# An antibody Fv against acyl carrier protein

The binder covers a largely helical surface of acyl carrier protein from Caulobacterales, where hydrophobic side chains lie among acidic ones.

Target sequence: MAQMIPSDDELFDVISKEALIDRATLTREANLEDLGIASLDVISVLFEVEERYGIVVEAEELSDCKTLGELMDKLKDRAQAAASV

Starting design: VH: QVQLVQSGAEVKKPGSSVKVSCKASGGDLSRHLVGWVRQAPGQGLEWVGSVIPMYNAINYARKFQGRVTITADKSSNIAYMELTSLRFEDTAVYYCARDLGFARRNRSRRSSLKEAVWGQGTTVTVSS VL: QSALTQPPSASGSPGQSVTISCTGTYNDVEYFDFVSWYQQHAGKVPKLMIFEVNKRASGVPDRFSGSKSGNTASLTVSGLQAEDEADYYCSSVDTIGIYIVFGGGTKLTVL

Structure prediction before any mutation:
């Protein structure tokens, strides 16, 4: 299936839709705790990332993220690794 | 029609461990929340923990942290719950359930919660 | 820390309506729309009746309905029948969004 690397805009869209957060408040510097992203929202993002980009990311891989940018970079890194196969 | 079949009843001594299996047929576990719930005699339902196998997303109730291990074998479609350092009060029926309590806020892509499926239960008796 | 409080018992006569409450310690009911209700007859496995606050599971008659107001969810059983006699449990997800919480259960007696 498609092995695409998501852009920041695409990931903001996914996070906004899955966590029901106003897209306008999403920046790479945003603190995940301040955004109000619950753990189930992270899991929902992982479902959507698999559906859109064909990658499976385990929840533990994201456990040490503090900012939205850190979370997004881990997702992009996994997409890059999958694409180089 | 998903069916969950659990391993048989166990009698254990205090201080030992028990591992209960939950095998799905007619459906898949890998992208579903598989929950473990126990019920002591005459008592209510108590969540023990859960896993979403594909994402290795594992959570344990605070009460069981350190004594429970929940795993899943995606290829065999089996989930496991192991409880260690057994006590008399761990005597209960242990259930697995698929799609227990998981929901996505984006309802256009939500799981099939309306079809939550329970295993038949595994009686674990802790006695000396 | 999260807890869901239910009355330990409820009762009604055939044909009447009974409402069972489920109140969260924190905003566990108010914050999400993830309240479920389970019916358990003696010696049987639990059966999902209501999910997402007010949606009926497959095959559940429309005399079972759910709602919430603030941090209290309610299960209403109208037109009570003898077979409705069972234990009823609410469940929700805590405000962290990963811990599943059950209420203590309500024994419904049909008089």
């Amino acid at each position: 299936m498609a092995q695409m690397i998501p852009s920041d805009d695409e990931l903001f869209d996914v996070i906004s839709k899955e966590a029901l957060i106003d897209r306008a408040t999403l920046t790479r510097e945003a603190n995940l705790e301040d955004l109000g992203i619950a753990s189930l929202d992270v899991i929902s993002v992982l479902f959507e990332v698999e559906e859109r980009y064909g990658i499976v990311v385990e929840a533990e891989e994201l456990s040490d993220c503090k900012t939205l940018g850190e979370l997004m970079d881990k997702l992009k890194d996994r997409a890059q690794a999958a694409a180089s196969v | 029609q998903v069916q969950l079949v659990q391993s048989g009843a166990e009698v254990k001594k205090p201080g030992s461990s028990v591992k209960v299996s939950c095998k799905a047929s007619g459906g898949d576990l890998s992208r579903h929340l598989v929950g473990w719930v126990r019920q002591a005699p005459g008592q209510g339902l108590e969540w023990v923990g859960s896993v979403i196998p594909m994402y290795n997303a594992i959570n344990y109730a605070r009460k069981f942290q350190g004594r429970v291990t929940i795993t899943a074998d995606k290829s065999s479609n089996i989930a496991y719950m192991e409880l260690t350092s057994l006590r008399f009060e761990d005597t209960a029926v242990y259930y697995c359930a698929r799609d227990l309590g998981f929901a996505r806020r984006n309802r256009s892509r939500r799981s099939s919660l309306k079809e939550a499926v329970w295993g038949q239960g595994t009686t674990v008796t802790v006695s000396s | 820390q999260s807890a869901l409080t239910q009355p330990p018992s409820a009762s009604g006569s055939p044909g009447q309506s009974v409402t069972i409450s489920c109140t969260g310690t924190y905003n566990d009911v108010e914050y999400f729309d993830f309240v479920s209700w389970y019916q358990q007859h003696a010696g049987k496995v639990p059966k999902l009746m209501i999910f997402e606050v007010n949606k009926r599971a497959s095959g559940v008659p429309d005399r079972f309905s759910g709602s919430k107001s603030g941090n209290t969810a309610s299960l209403t059983v109208s037109g009570l029948q003898a077979e409705d006699e069972a234990d009823y449990y609410c469940s929700s997800v805590d405000t962290i969004g990963i811990y599943i919480v059950f209420g203590g259960g309500t024994k419904l007696t049909v008089l």

All structures and binding effects here come from computation, not measurement. H: and L: mark the binder's heavy and light chains, and unprefixed residues belong to the target. Numbering runs sequentially along each chain. Each step is compared with the running best, initially the starting design.

## 1. What happens with H:R109A + L:I96N?

Predicted binding is about the same, so the starting design stays. Alanine gives up the salt bridges from H:R109 to E48 and E51, while L:N96 gains a backbone hydrogen bond with S39. The loss and gain may offset each other.

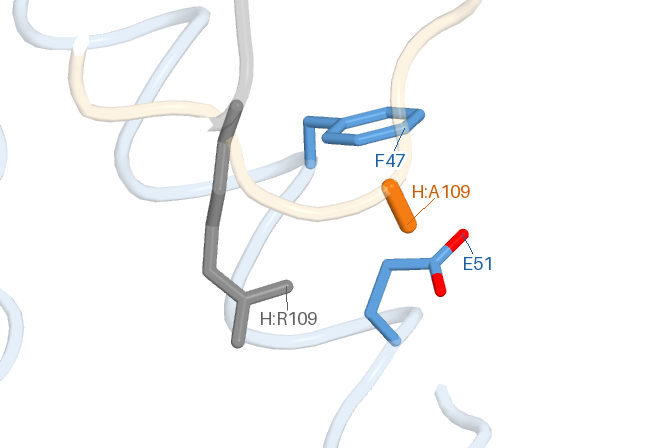
H:R109A near F47 and E51, with the old binder overlaid on the new pose, the old side chain gray, the new orange and target residues blue. The close-ups each come from a single predicted structure, whose polar contacts are dashed; the discussion ignores those that don't recur across predictions.

## 2. What does H:R104F + L:I96H do?

The pair is expected to enhance affinity and is carried forward. In CDR-H3, H:F104 trades arginine's salt bridges to E18 and E48 for contact with L40 and I43, still touching F47. L:H96 adds a backbone hydrogen bond with S39. A ring plausibly suits this hydrophobic patch, though either replacement could be responsible.

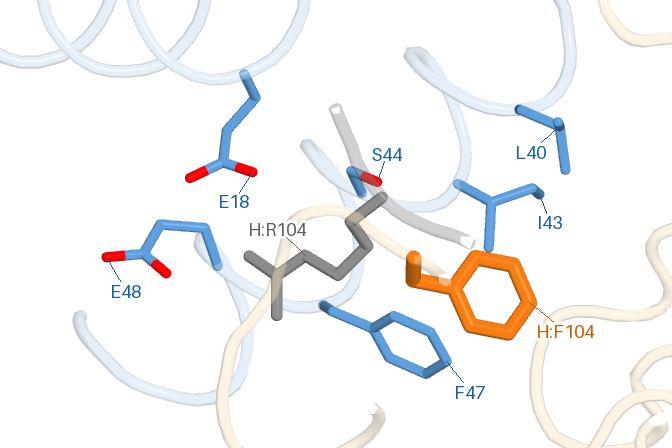
H:R104F among E18, L40, I43, F47 and E48.

## 3. How does H:Y55F + L:T95I fare?

The modelled interaction gets stronger, and both replacements join the running best. Without tyrosine's hydroxyl, H:F55 in CDR-H2 loses a hydrogen bond to E50, but keeps L46, F47 and V56 and reaches I43. These nonpolar neighbors may prefer a plain ring. L:I95 makes no lasting contact, where threonine grazed A38.

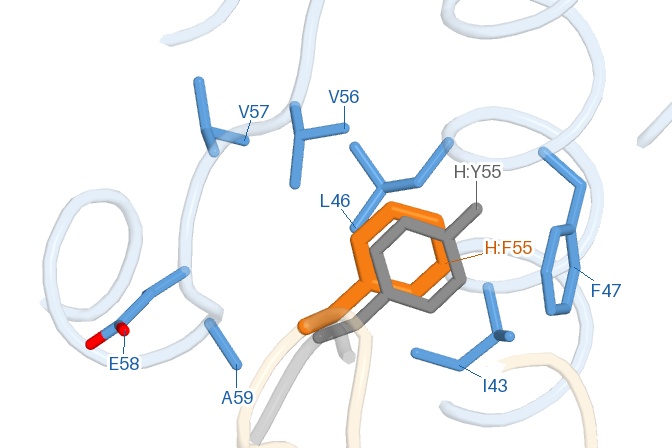
H:Y55F beside I43, L46, F47 and V56.

## 4. What follows from H:F55Y + L:G97D?

Predicted binding is weaker. H:Y55 regains the bond to E50 but leaves I43, L:D97 loses glycine's backbone hydrogen bond with S39, and the pose shifts. An aspartate may crowd this part of CDR-L3 or sit poorly against an acidic target.

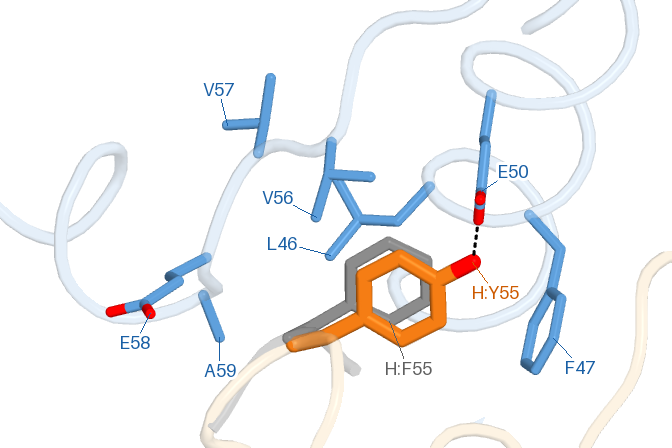
H:F55Y with L46, F47, E50 and V56.

## 5. What about H:F55Y + H:F104R?

Restoring these two starting residues is expected to reduce affinity sharply. H:Y55 keeps its packing and bonds to E50, but H:R104 holds only F47, losing L40, I43 and S44. That suggests hydrophobic coverage matters here, although the two effects are not separated.

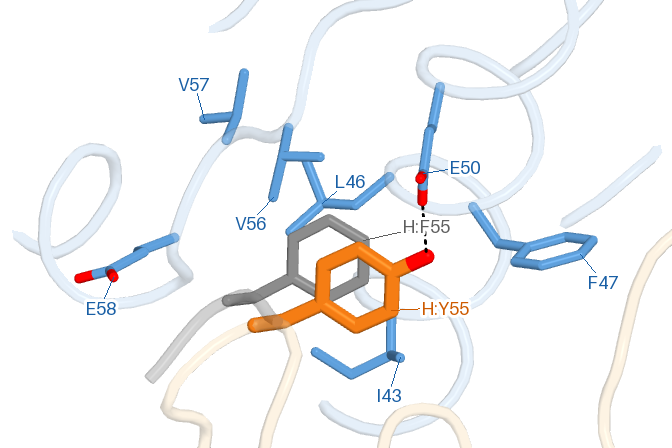
H:F55Y near I43, L46, F47 and E50.

## 6. How does H:R31K + H:I52M compare?

This variant is less likely to bind, by the model. H:K31 in CDR-H1 still touches F47 but lacks the salt bridge to E50, while H:M52 meets I43 and F47 as isoleucine did. Positive charge alone may not substitute for arginine's reach and geometry.

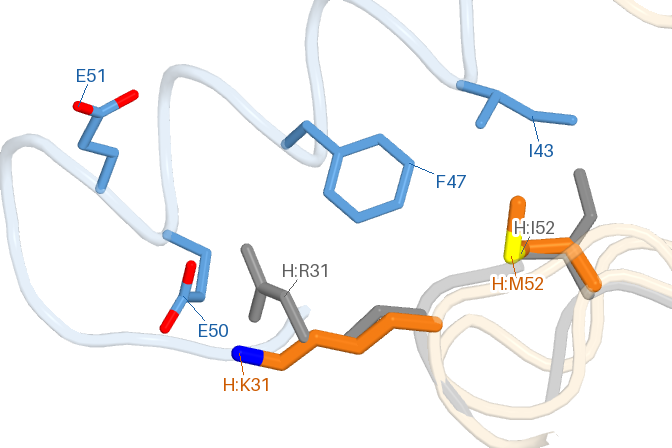
H:R31K + H:I52M beside I43, F47, E50 and E51.

## 7. What comes of H:R107E + H:S112E + L:A57P?

The trio is predicted to be helpful and enters the running best. None of these positions holds a steady target contact before or after, so direct contacts do not explain the result. Nearby, H:R105 gains packing against A19 and D41 while losing hydrogen bonds to E18 and S44, and H:R109 gains one to S44. The effect may come through the shape of CDR-H3.

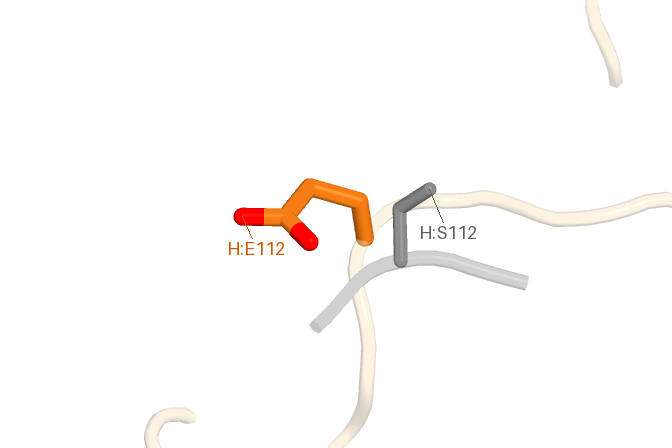
H:S112E, with no target residue close enough to draw.

## 8. What is the effect of H:N56R + H:N106E?

The modelled interaction gets weaker. H:R56 adds a salt bridge to its existing neighbor E58, but H:E106 loses asparagine's hydrogen bond to E18 and lies against F47, close to E48 and E51. Repulsion among these carboxylates probably outweighs the new bridge.

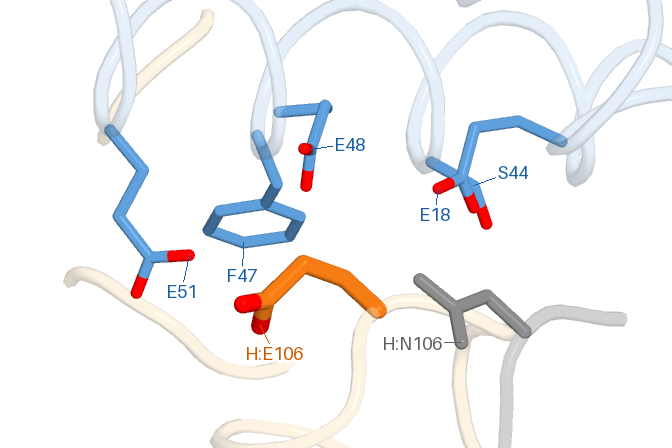
H:N106E near E18, F47, E48 and E51, with the old binder overlaid on the new pose.

## 9. What happens with H:F55V + H:N106L + L:F32Y?

Predicted binding is far weaker. The smaller H:V55 touches I43 but no longer V56, H:L106 cannot make asparagine's hydrogen bond to E18, and L:Y32 moves from L40 to A38. Three parts of the interface change together, so the cost cannot be assigned to one.

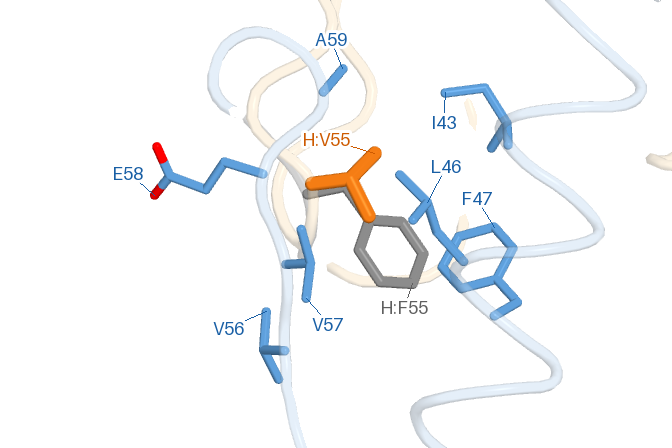
H:F55V among I43, L46, F47 and V56.

## 10. How does H:F102Y + H:R105N + L:G97I turn out?

By the model, this design is much less likely to bind. It finds no reliable placement, so its contacts are unknown. In the running best, H:F102 rests on L40, L:G97 grazes it, and H:R105 forms a salt bridge with D41. Removing that charge while adding bulk around L40 is a plausible cause.

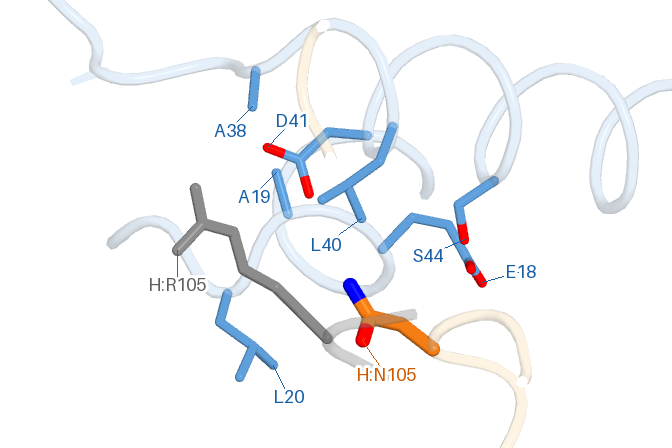
H:R105N near A19, L20 and D41, with the variant overlaid on the earlier pose.

## 11. What does H:F55Y + L:H96R do?

The combination is predicted to be very harmful. H:Y55 again bonds to E50 and keeps its packing partners, while L:R96 loses the backbone hydrogen bond with S39. Arginine may displace the CDR-L3 backbone, and the added bond to E50 evidently does not rescue the pair.

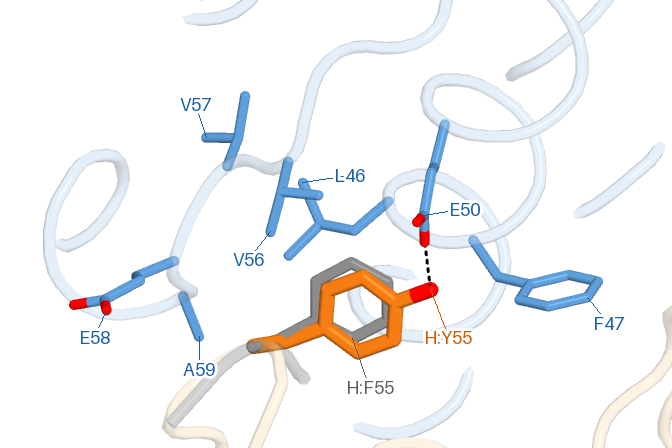
H:F55Y beside L46, F47, E50 and A59.

## 12. What follows from H:R105I + L:F34Y + L:I98Y?

The modelled interaction gets much weaker. L:Y34 and L:Y98 keep their predecessors' contacts with L40 and S39, respectively. H:I105, however, loses everything arginine held: A19, L20, the G36 backbone and the D41 salt bridge. Neighboring H:N106 also releases E18. The missing arginine is the likeliest explanation, though it is not tested alone.

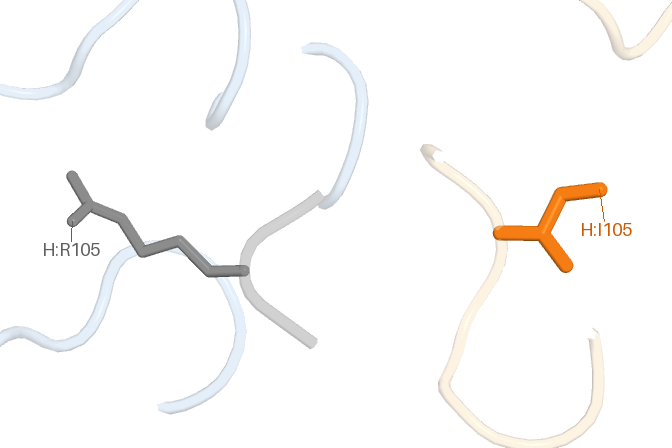
H:R105I, with the old binder overlaid on the new pose and no target residue near enough to draw.

## 13. What about H:R31L + H:F55T?

These replacements are expected to reduce affinity greatly. The variant cannot be placed on the target with confidence, leaving only the old contacts as clues. Leucine cannot reproduce the salt bridge from H:R31 to E50, and small, polar threonine probably covers L46, F47 and V56 poorly.

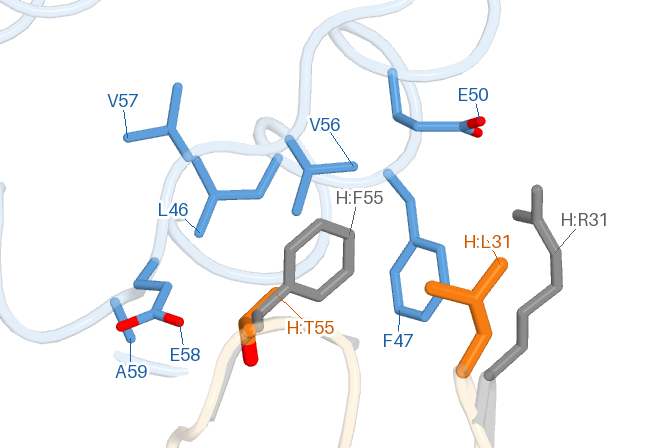
H:R31L + H:F55T near L46, F47, E50 and V56, with the variant overlaid on the earlier pose.

## 14. How does H:F55L + L:I95P fare?

The pair is predicted to be harmful. H:L55 keeps L46 and F47 and adds I43, but loses V56 and the backbone hydrogen bond with A59. L:P95 only brushes A38, as isoleucine did. Leucine may be too short to span the patch, and proline could also constrain its loop.

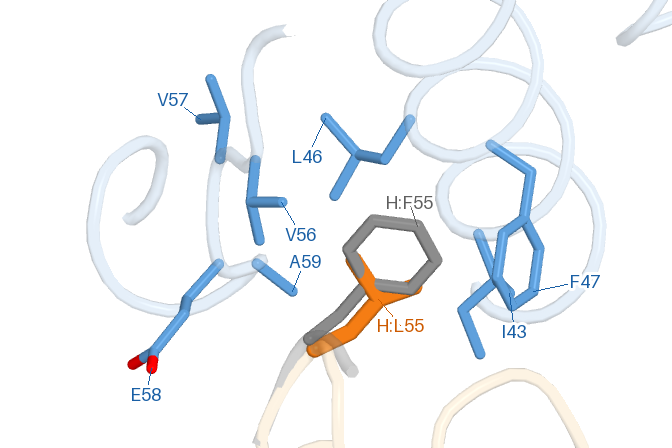
H:F55L with I43, L46, F47, V56 and A59.

## 15. What comes of H:F104Y + L:G97R?

Predicted binding is much weaker, and no dependable pose emerges. Tyrosine adds a hydroxyl to a ring that lay against I43, S44 and F47, while arginine puts a long side chain where glycine skimmed L40. Either might be hard to accommodate.

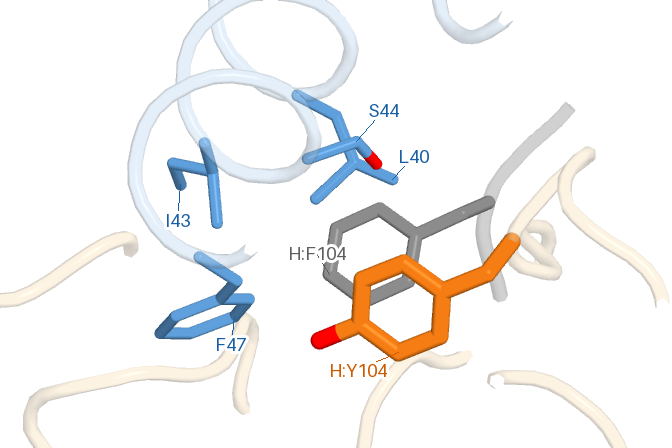
H:F104Y beside L40, I43, S44 and F47.

## 16. What is the effect of H:F55L + L:Y31S + L:F32Y?

The model makes this variant less likely to bind, and the running best stays. H:L55 again exchanges V56 for I43, this time keeping its bond with A59. In CDR-L1, L:S31 loses a faint touch on G36 and L:Y32 leaves L40, while L:H96 loses its bond with S39. Thinner contact from both chains may explain the result.

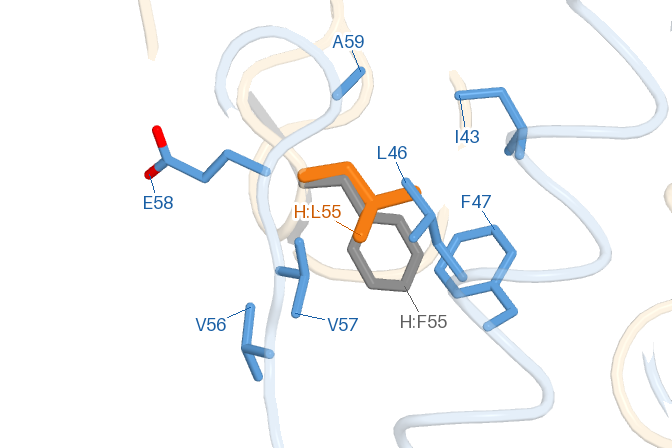
H:F55L among I43, L46, F47 and V56.

## Which design comes out best?

The design from step 7 does, carrying H:Y55F + H:R104F + H:R107E + H:S112E + L:A57P + L:T95I + L:I96H. Its predicted binding is far stronger than the starting design's, with moderate confidence in the modelled interface.

Final design: VH: QVQLVQSGAEVKKPGSSVKVSCKASGGDLSRHLVGWVRQAPGQGLEWVGSVIPMFNAINYARKFQGRVTITADKSSNIAYMELTSLRFEDTAVYYCARDLGFAFRNESRRSELKEAVWGQGTTVTVSS VL: QSALTQPPSASGSPGQSVTISCTGTYNDVEYFDFVSWYQQHAGKVPKLMIFEVNKRPSGVPDRFSGSKSGNTASLTVSGLQAEDEADYYCSSVDIHGIYIVFGGGTKLTVL

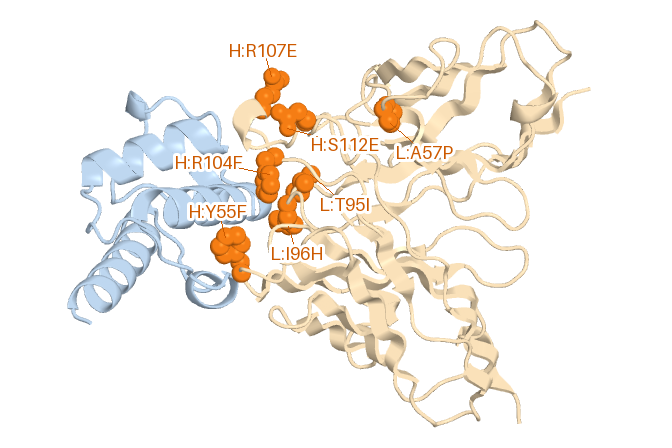
The whole final complex, with the target pale blue, the binder pale orange and side chains that differ from the start as orange spheres.

## What does this target want from a binder?

Because every step combines replacements, preferences at single positions are inferences. The predictions favor phenylalanines over the hydrophobic center: H:F55 across L46, F47 and V56, and H:F104 against I43 and F47. H:F102, L:F32 and L:F34 surround L40.

Around that center, they favor arginines facing acidic residues: H:R31 at E50 and H:R105 at D41, with neutral H:N106 bonding to E18. H:R109 bridges E18, E48 and E51, although an early pair that removes it is predicted to be harmless. In CDR-L3, they favor L:H96, with its backbone bond to S39, beside a small L:G97.

The predictions argue against adding hydroxyls to the two central rings, shrinking H:F55, enlarging L:G97, replacing H:R31 or H:R105, and placing a carboxylate beside E48 and E51. Added acidic residues appear acceptable where they stay clear of the target.